Researcher: The target is lysozyme from Enterobacterales: MNVSENGLALIKRFEGCRLSAYQDSVGAWTIGYGHTDGVQPGDKISQEEADRLLTEDAAAFGEEVMILVTVPLNQNQFDALVSFTYNLGANNLKSSTLLRRLNEGNYRAAADQFTRWVFANNRYLPGLKVRREAERDLFLS

The starting minibinder is: MVSFDDLSDEQLEFLVREFGVESLDDLEAMDPEEFFRLLDAARAGDPAAREELRRQFAEARRAR

Predicted complex (target, then binder):
Amino acid sequence: MNVSENGLALIKRFEGCRLSAYQDSVGAWTIGYGHTDGVQPGDKISQEEADRLLTEDAAAFGEEVMILVTVPLNQNQFDALVSFTYNLGANNLKSSTLLRRLNEGNYRAAADQFTRWVFANNRYLPGLKVRREAERDLFLS
Amino acid sequence: MVSFDDLSDEQLEFLVREFGVESLDDLEAMDPEEFFRLLDAARAGDPAAREELRRQFAEARRAR
Repeated sequence: MNVSENGLALIKRFEGCRLSAYQDSVGAWTIGYGHTDGVQPGDKISQEEADRLLTEDAAAFGEEVMILVTVPLNQNQFDALVSFTYNLGANNLKSSTLLRRLNEGNYRAAADQFTRWVFANNRYLPGLKVRREAERDLFLS
Repeated sequence: MVSFDDLSDEQLEFLVREFGVESLDDLEAMDPEEFFRLLDAARAGDPAAREELRRQFAEARRAR
């Protein structure tokens, strides 16, 4: 299953785009829509390259979602999970109550778990709550 | 019915600041009505409520 344009738009809505390399809050060199692999200080990319990196990164996270999820997903559910995993990493999905409820076939209970993931760097981030709510809404749509 | 989705921004900030939570996954093992009662008391300065919340978070982590 491939991430749809709706899934890519959801990620773009919340990740922001930087065309020059910068360090994120934990010092990781980052460019585009949160891409970190192979990024060096001083790197610059075009918007077209940023969009390509996003599509490739979303596809890689989509593969991890399909490995972890053992129940059927529709397109909206898949896209929401890819956005969640893009932001939080596959290890957080793997250990989550969200994944456990989903693999039990309880899609509603899984949807309720998105908003449990609103912290970063030992802080509550209201922007993460907004993102989790948008991901849940897509999952339920 | 009381839901963990009813947590305010101020309550969420208190939880991470005082207990160092990385997610609210642990809340699934807790009773929502008791949790909000303890949270209100802890935010008002009750050290026994604060310690009880610490105990419940620790218990939930061990149960996972």

Modeller: Every structure and binding effect here is computed, not measured.

Researcher: What does F4L+L24I+D25N in the binder do to binding?

Modeller: It greatly weakens predicted binding. Originally, loop residue F4 rests against target R116. In helix 2, L24 contacts target R116 and F119, while D25 hydrogen-bonds to target T97. The candidate has no reliable pose, so these modest changes in shape and charge may disturb a close fit, though their effects can't be separated. The start remains the current lead.

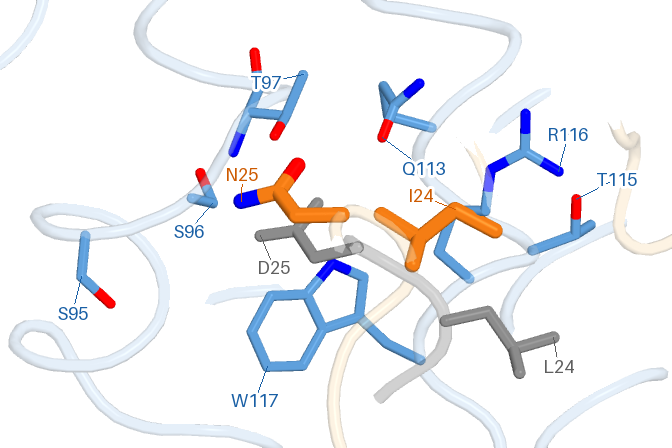
D25N and L24I on the earlier pose, with old side chains gray, new ones orange, and target residues, including T97 and R116, blue. The close-ups each come from a single predicted structure, whose polar contacts are dashed; some don't hold up in repeat predictions, and the text doesn't count them.

Researcher: L12E: good idea or bad idea for binding?

Modeller: Bad idea; predicted binding drops sharply. L12, in helix 1, lies against target Y124. Glutamate leaves no dependable pose, plausibly because a charged group is costly to bury against an aromatic ring.

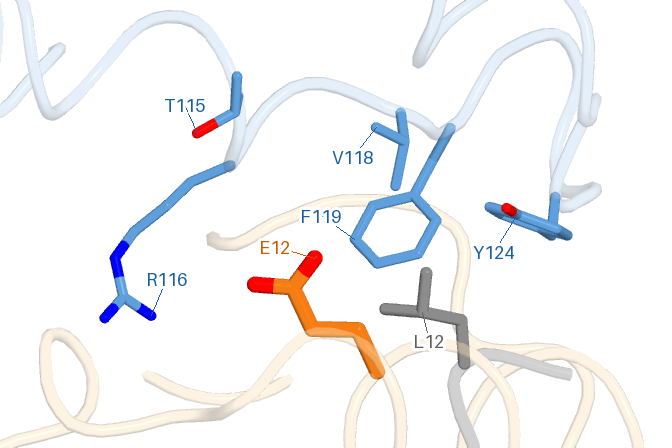
L12E near target V118, F119 and Y124.

Researcher: Rate L12I+E22Q+D25H: helps, hurts, or neutral?

Modeller: Hurts badly, in the prediction. Loop residue E22 only grazes target F119, whereas L12 packs against target Y124 and D25 bonds to target T97. Disturbing those last two seems the likelier cause, but no edit is isolated and the new contacts are uncertain.

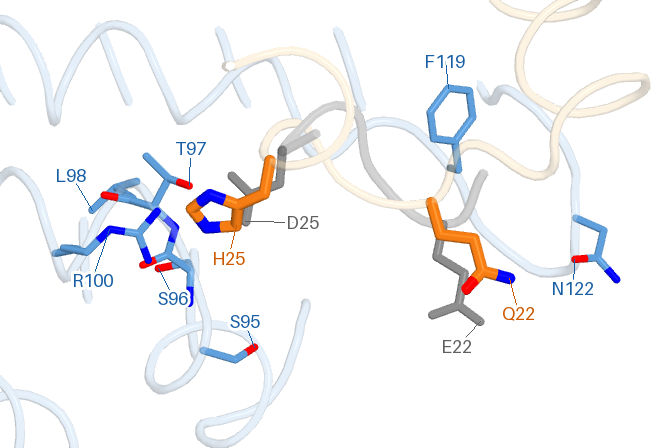
D25H and E22Q on the earlier pose, near target T97 and F119.

Researcher: What does L12Y do to binding?

Modeller: It weakens modelled binding severely. Tyrosine could in principle stack with target Y124, but no convincing pose emerges. The ring may be too bulky for the space leucine occupies in this design.

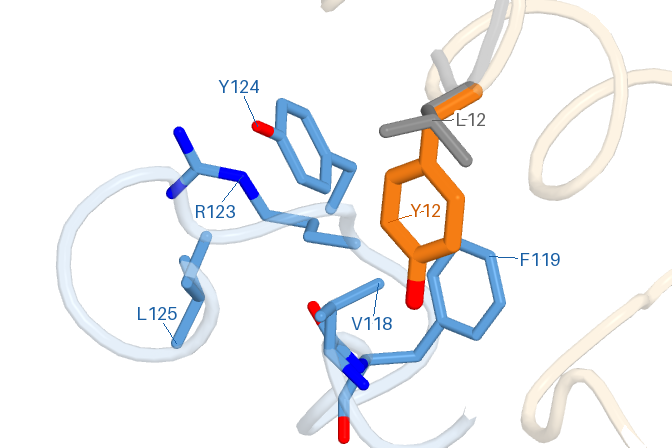
L12Y on the earlier pose, near target F119 and Y124.

Researcher: Is F4Y+L12A+D25E a good or bad idea?

Modeller: Bad; expected affinity falls steeply, with no settled pose. The edits add a hydroxyl near target R116, shorten the side chain meeting target Y124, and lengthen the acid bonding to target T97. Any of these could contribute.

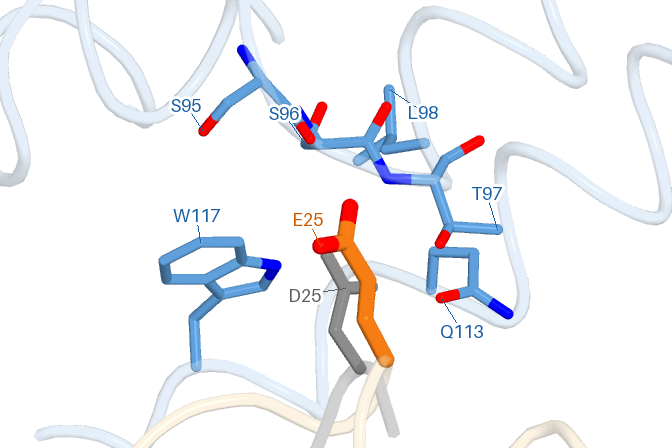
D25E on the earlier pose, near target T97 and W117.

Researcher: How do you rate L12G?

Modeller: It hurts predicted binding greatly, leaving the placement uncertain. Glycine removes the side chain that meets target Y124, and its flexibility may also loosen helix 1.

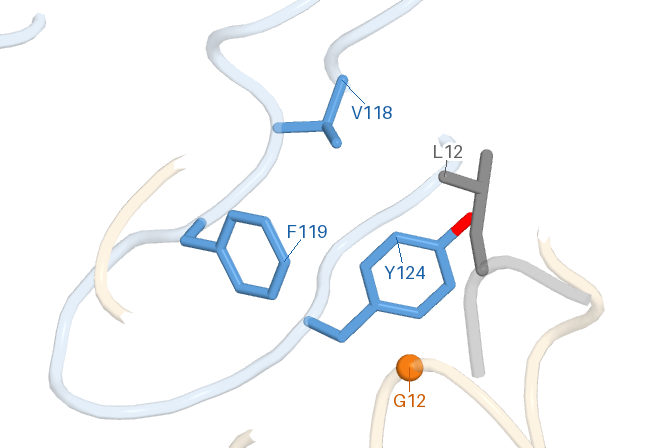
L12G beside target V118, F119 and Y124.

Researcher: What happens to binding with L12I+E13Q+V16L?

Modeller: It is predicted to be much weaker. All three sit in helix 1: L12 contacts target Y124, E13 brushes it, and V16 lies against target F119, N122 and R123. Altered branching and added bulk may spoil that fit, but there is no trustworthy pose to confirm it.

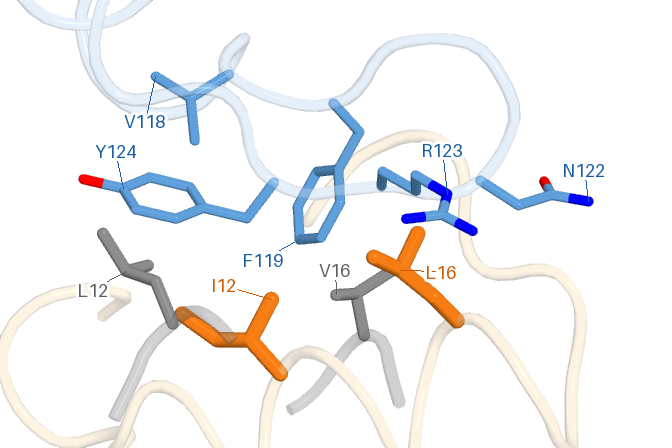
V16L and L12I near target F119, N122 and Y124.

Researcher: S23A: good idea or bad?

Modeller: Bad; computed binding drops heavily, with no clear pose. S23 sits in the loop before helix 2, against target W117. That contact alone doesn't explain so large a loss. Serine often caps the start of a helix, so its hydroxyl might support the binder's own shape.

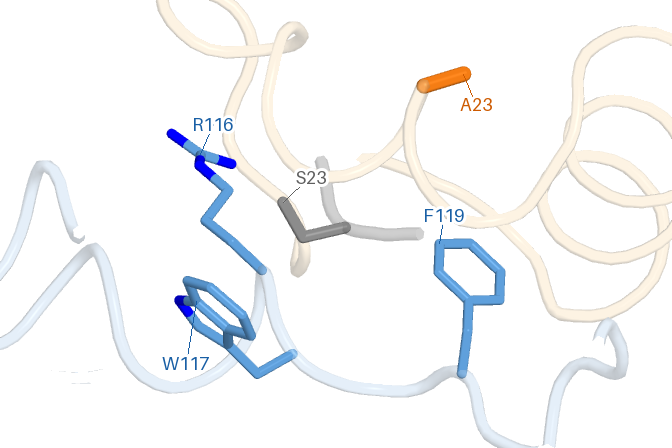
S23A on the earlier pose, near target W117.

Researcher: Does D9I help, hurt, or change nothing?

Modeller: It hurts modelled binding severely. D9, in helix 1, both touches target Y124 and hydrogen-bonds to it. Isoleucine's side chain cannot make that bond, which may be why the candidate finds no reliable placement.

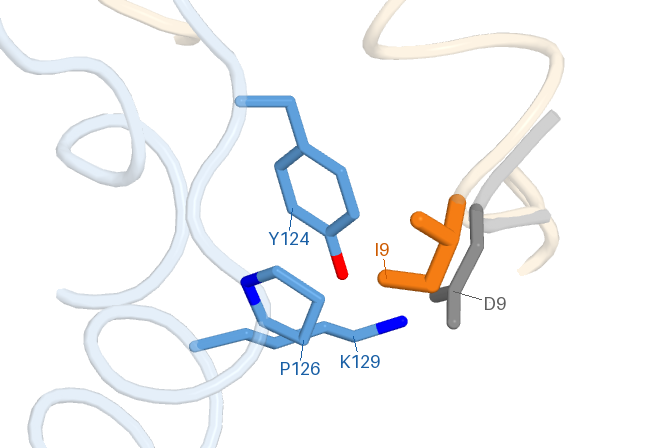
D9I on the earlier pose, near target Y124, P126 and K129.

Researcher: What does E28D do to binding?

Modeller: It strengthens predicted binding. In helix 2, E28 rests on target T97 and forms a salt bridge with target R101. D28 instead hydrogen-bonds to T97 and pairs with target R116, suggesting that the shorter acid places its charge better. Elsewhere, binder E13 gains a bond to the backbone of target Y124, while binder D25 loses one to T97. This candidate becomes the current lead.

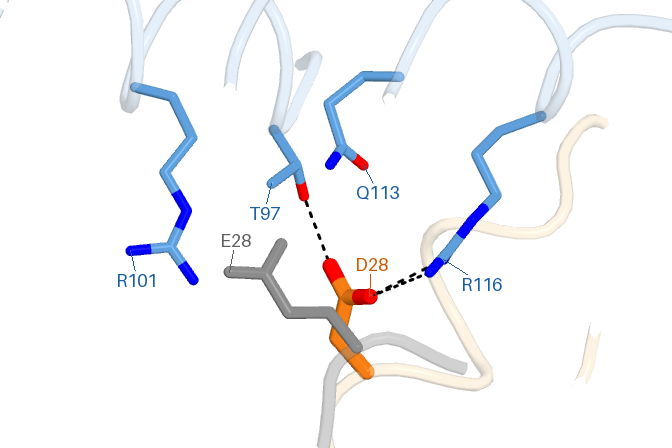
E28D among target T97, R101 and R116.

Researcher: On that lead, is D9H+L12I+E22Q a good or bad idea?

Modeller: Bad; predicted affinity plunges, and the pose is uncertain. In the current lead, D9 bonds to target Y124, L12 contacts target F119 and Y124, and E22 makes only glancing contacts. Changing two partners of Y124 together is a plausible cause.

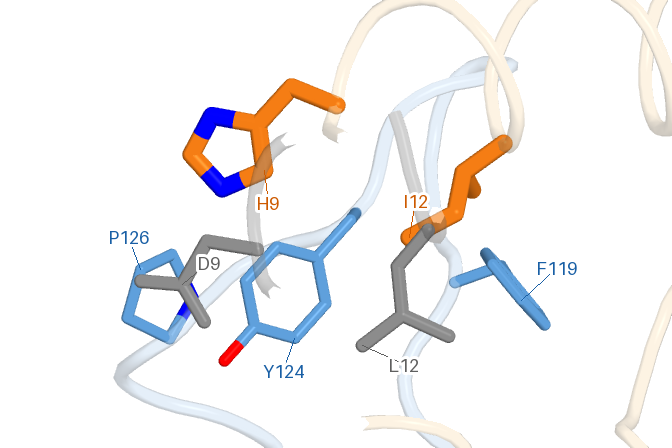
L12I and D9H near target F119, Y124 and P126.

Researcher: Rate L12Y with D28 in place.

Modeller: It hurts computed binding greatly, again without a dependable pose. Leucine's fit against target F119 and Y124 apparently still leaves little room for a ring.

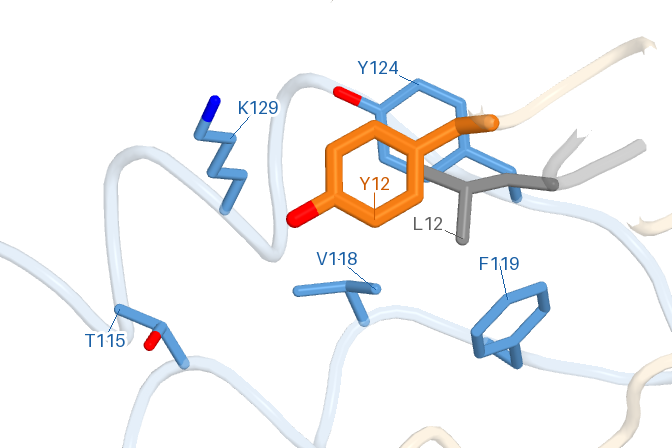
L12Y near target V118, F119 and Y124.

Researcher: What does L12K do to binding?

Modeller: It sharply weakens expected binding. Leucine's contacts with target F119 and Y124 give way to no clear arrangement. Both charges have now fared poorly here, suggesting that this aromatic patch prefers a nonpolar partner.

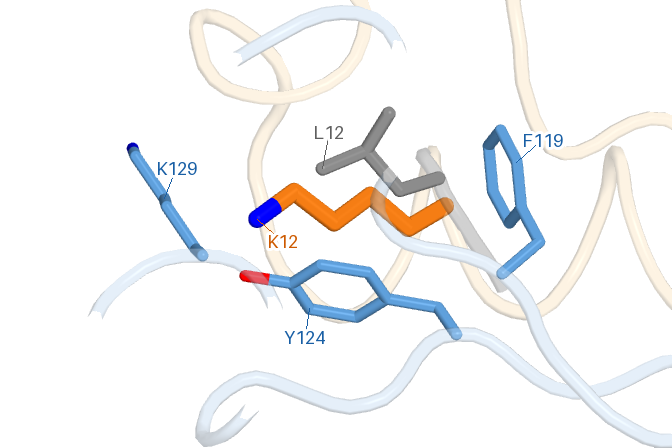
L12K on the earlier pose, near target F119, Y124 and K129.

Researcher: L12Q+D28N+R64Q: good idea or bad?

Modeller: Bad; modelled binding falls a long way, with no credible pose. L12Q puts a polar amide by the target's aromatic patch, D28N removes the charge paired with target R116, and R64Q changes the binder's last residue, which skims target S95. Their shares of the loss are unknown.

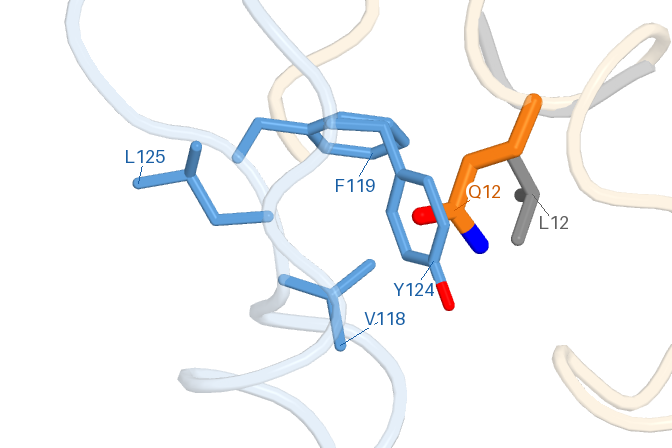
L12Q on the earlier pose, near target F119 and Y124.

Researcher: Rate L12V+E22I+S23I: helps, hurts, or neutral?

Modeller: Hurts heavily, by prediction, and the placement is unresolved. Valine has less reach than leucine toward target F119 and Y124, while the loop takes two branched, oily side chains near target W117. Positions 12 and 23 are each sensitive alone, so either could account for it.

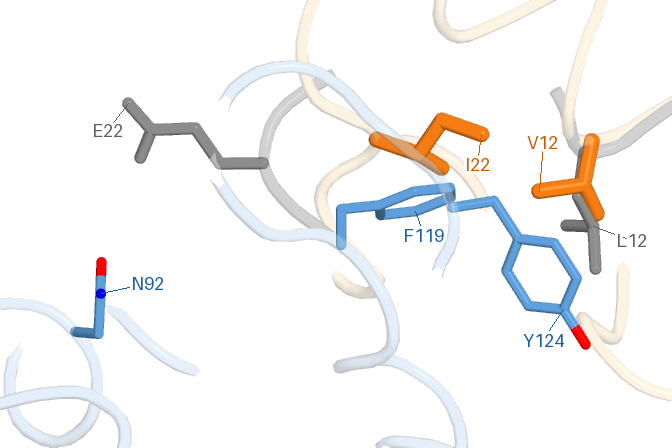
E22I and L12V on the earlier pose, near target N92, F119 and Y124.

Researcher: What does V2P+E22K+D26E do to binding?

Modeller: It strengthens modelled binding. Where E22 only brushes target N92, W117 and F119, K22 hydrogen-bonds to target N122, as suits a long, flexible donor. Loop position 2 and helix 2 position 26 have no persistent target contact before or after. Binder D28 gains a salt bridge with target R100, and binder E13 loses its bond to target Y124. The lysine offers a possible explanation, but isn't tested alone. All three edits join the current lead.

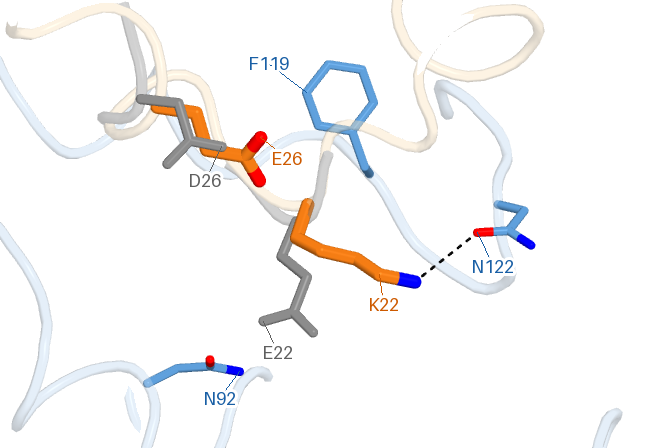
E22K and D26E, with target N92, F119 and N122.

Researcher: Is V16G a good or bad idea?

Modeller: Good; predicted affinity rises. Valine in helix 1 packs against target F119, N122 and R123, whereas glycine hardly reaches the first two. However, neighbouring binder R17 gains a backbone-to-backbone hydrogen bond with N122, so removing the side chain may let the main chains approach. Binder L12 loses its contact with target F119. V16G is carried into the current lead.

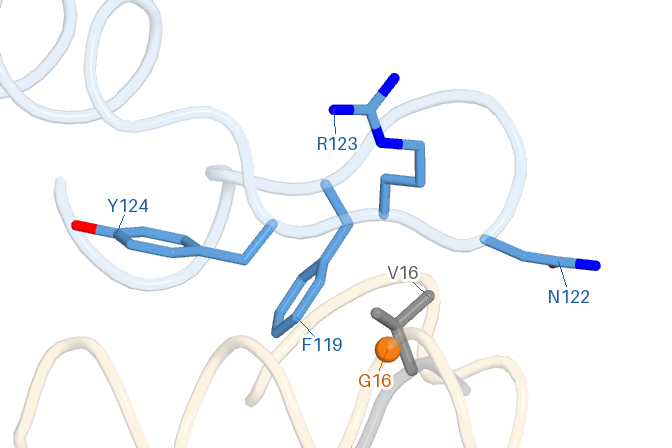
V16G beside target F119, N122 and R123.

Researcher: How do you rate L24D?

Modeller: It hurts predicted binding severely, leaving no reliable pose. L24 lies against target R116 and F119, and its backbone bonds to that of R116. An acid might seem suited to arginine, but this site probably needs leucine's hydrophobic bulk.

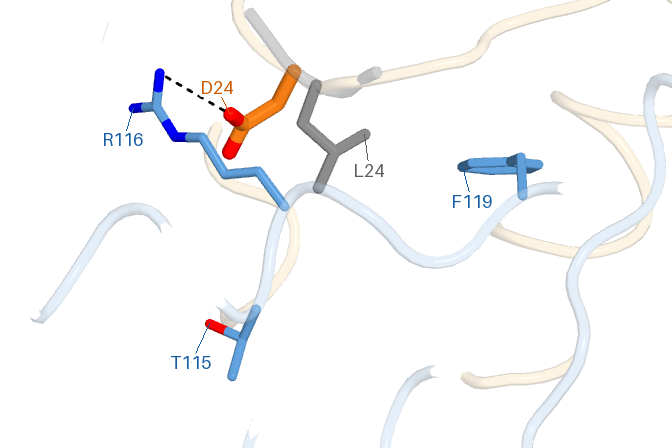
L24D near target T115, R116 and F119.

Researcher: What does L12Y do to binding in the current lead?

Modeller: It weakens predicted binding, though less drastically than before. This time the complex keeps a defined pose, with tyrosine touching target V118 as well as Y124, leucine's partner. The intervening edits may make room for the ring, but the contacts don't explain why it still trails leucine. L12 stays.

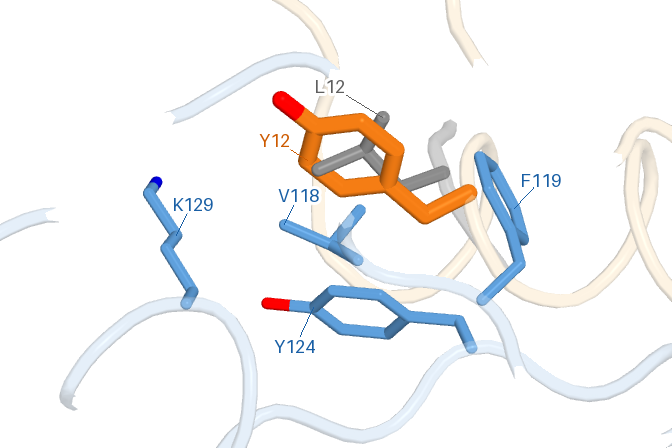
L12Y beside target V118, F119 and Y124.

Researcher: Which design comes out best overall?

Modeller: The one carrying V2P+V16G+E22K+D26E+E28D, with a confidently modelled interface and far better predicted binding than the start: MPSFDDLSDEQLEFLGREFGVKSLDELDAMDPEEFFRLLDAARAGDPAAREELRRQFAEARRAR

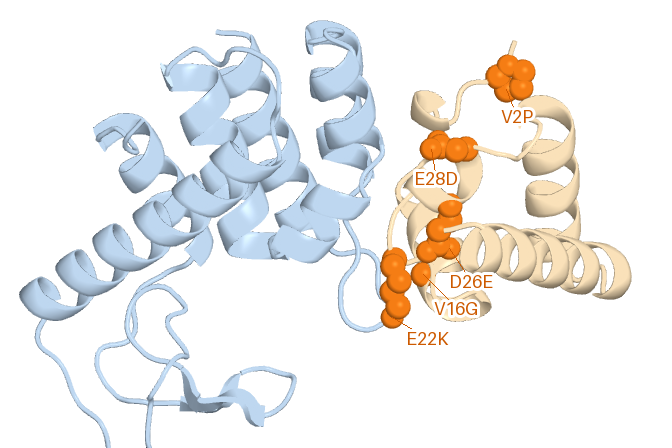
The whole final complex, with the target pale blue, the binder pale orange, and side chains that differ from the start as orange spheres.

Researcher: What does this target want from a binder?

Modeller: The predictions favor closely fitted nonpolar side chains on its aromatic patch: binder L12 against target Y124, and binder V21 and L24 against target F119. Leucine beats every single replacement tried at 12, and aspartate at 9 supplies a hydrogen bond to Y124.

Around target T97 and R116, they favor short acids. In the final model, binder D25 and D28 both hydrogen-bond to T97 and form salt bridges with R116. D25 has regained its lost bond, while D28's bridge to target R100 no longer appears.

They also favor close backbone pairing, between binder L24 and target R116 and between binder R17 and target N122, the latter apparently helped by glycine at 16. In the binder's loop, serine at 23 suits target W117, and lysine at 22 reaches N122, although its separate benefit is unknown. At the tail, binder R64 bonds to the backbone of target S95.

The changes to avoid, by these predictions, are charge, glycine or tyrosine at binder position 12, aspartate at 24, and nonpolar replacements for D9 or S23 such as isoleucine and alanine, respectively.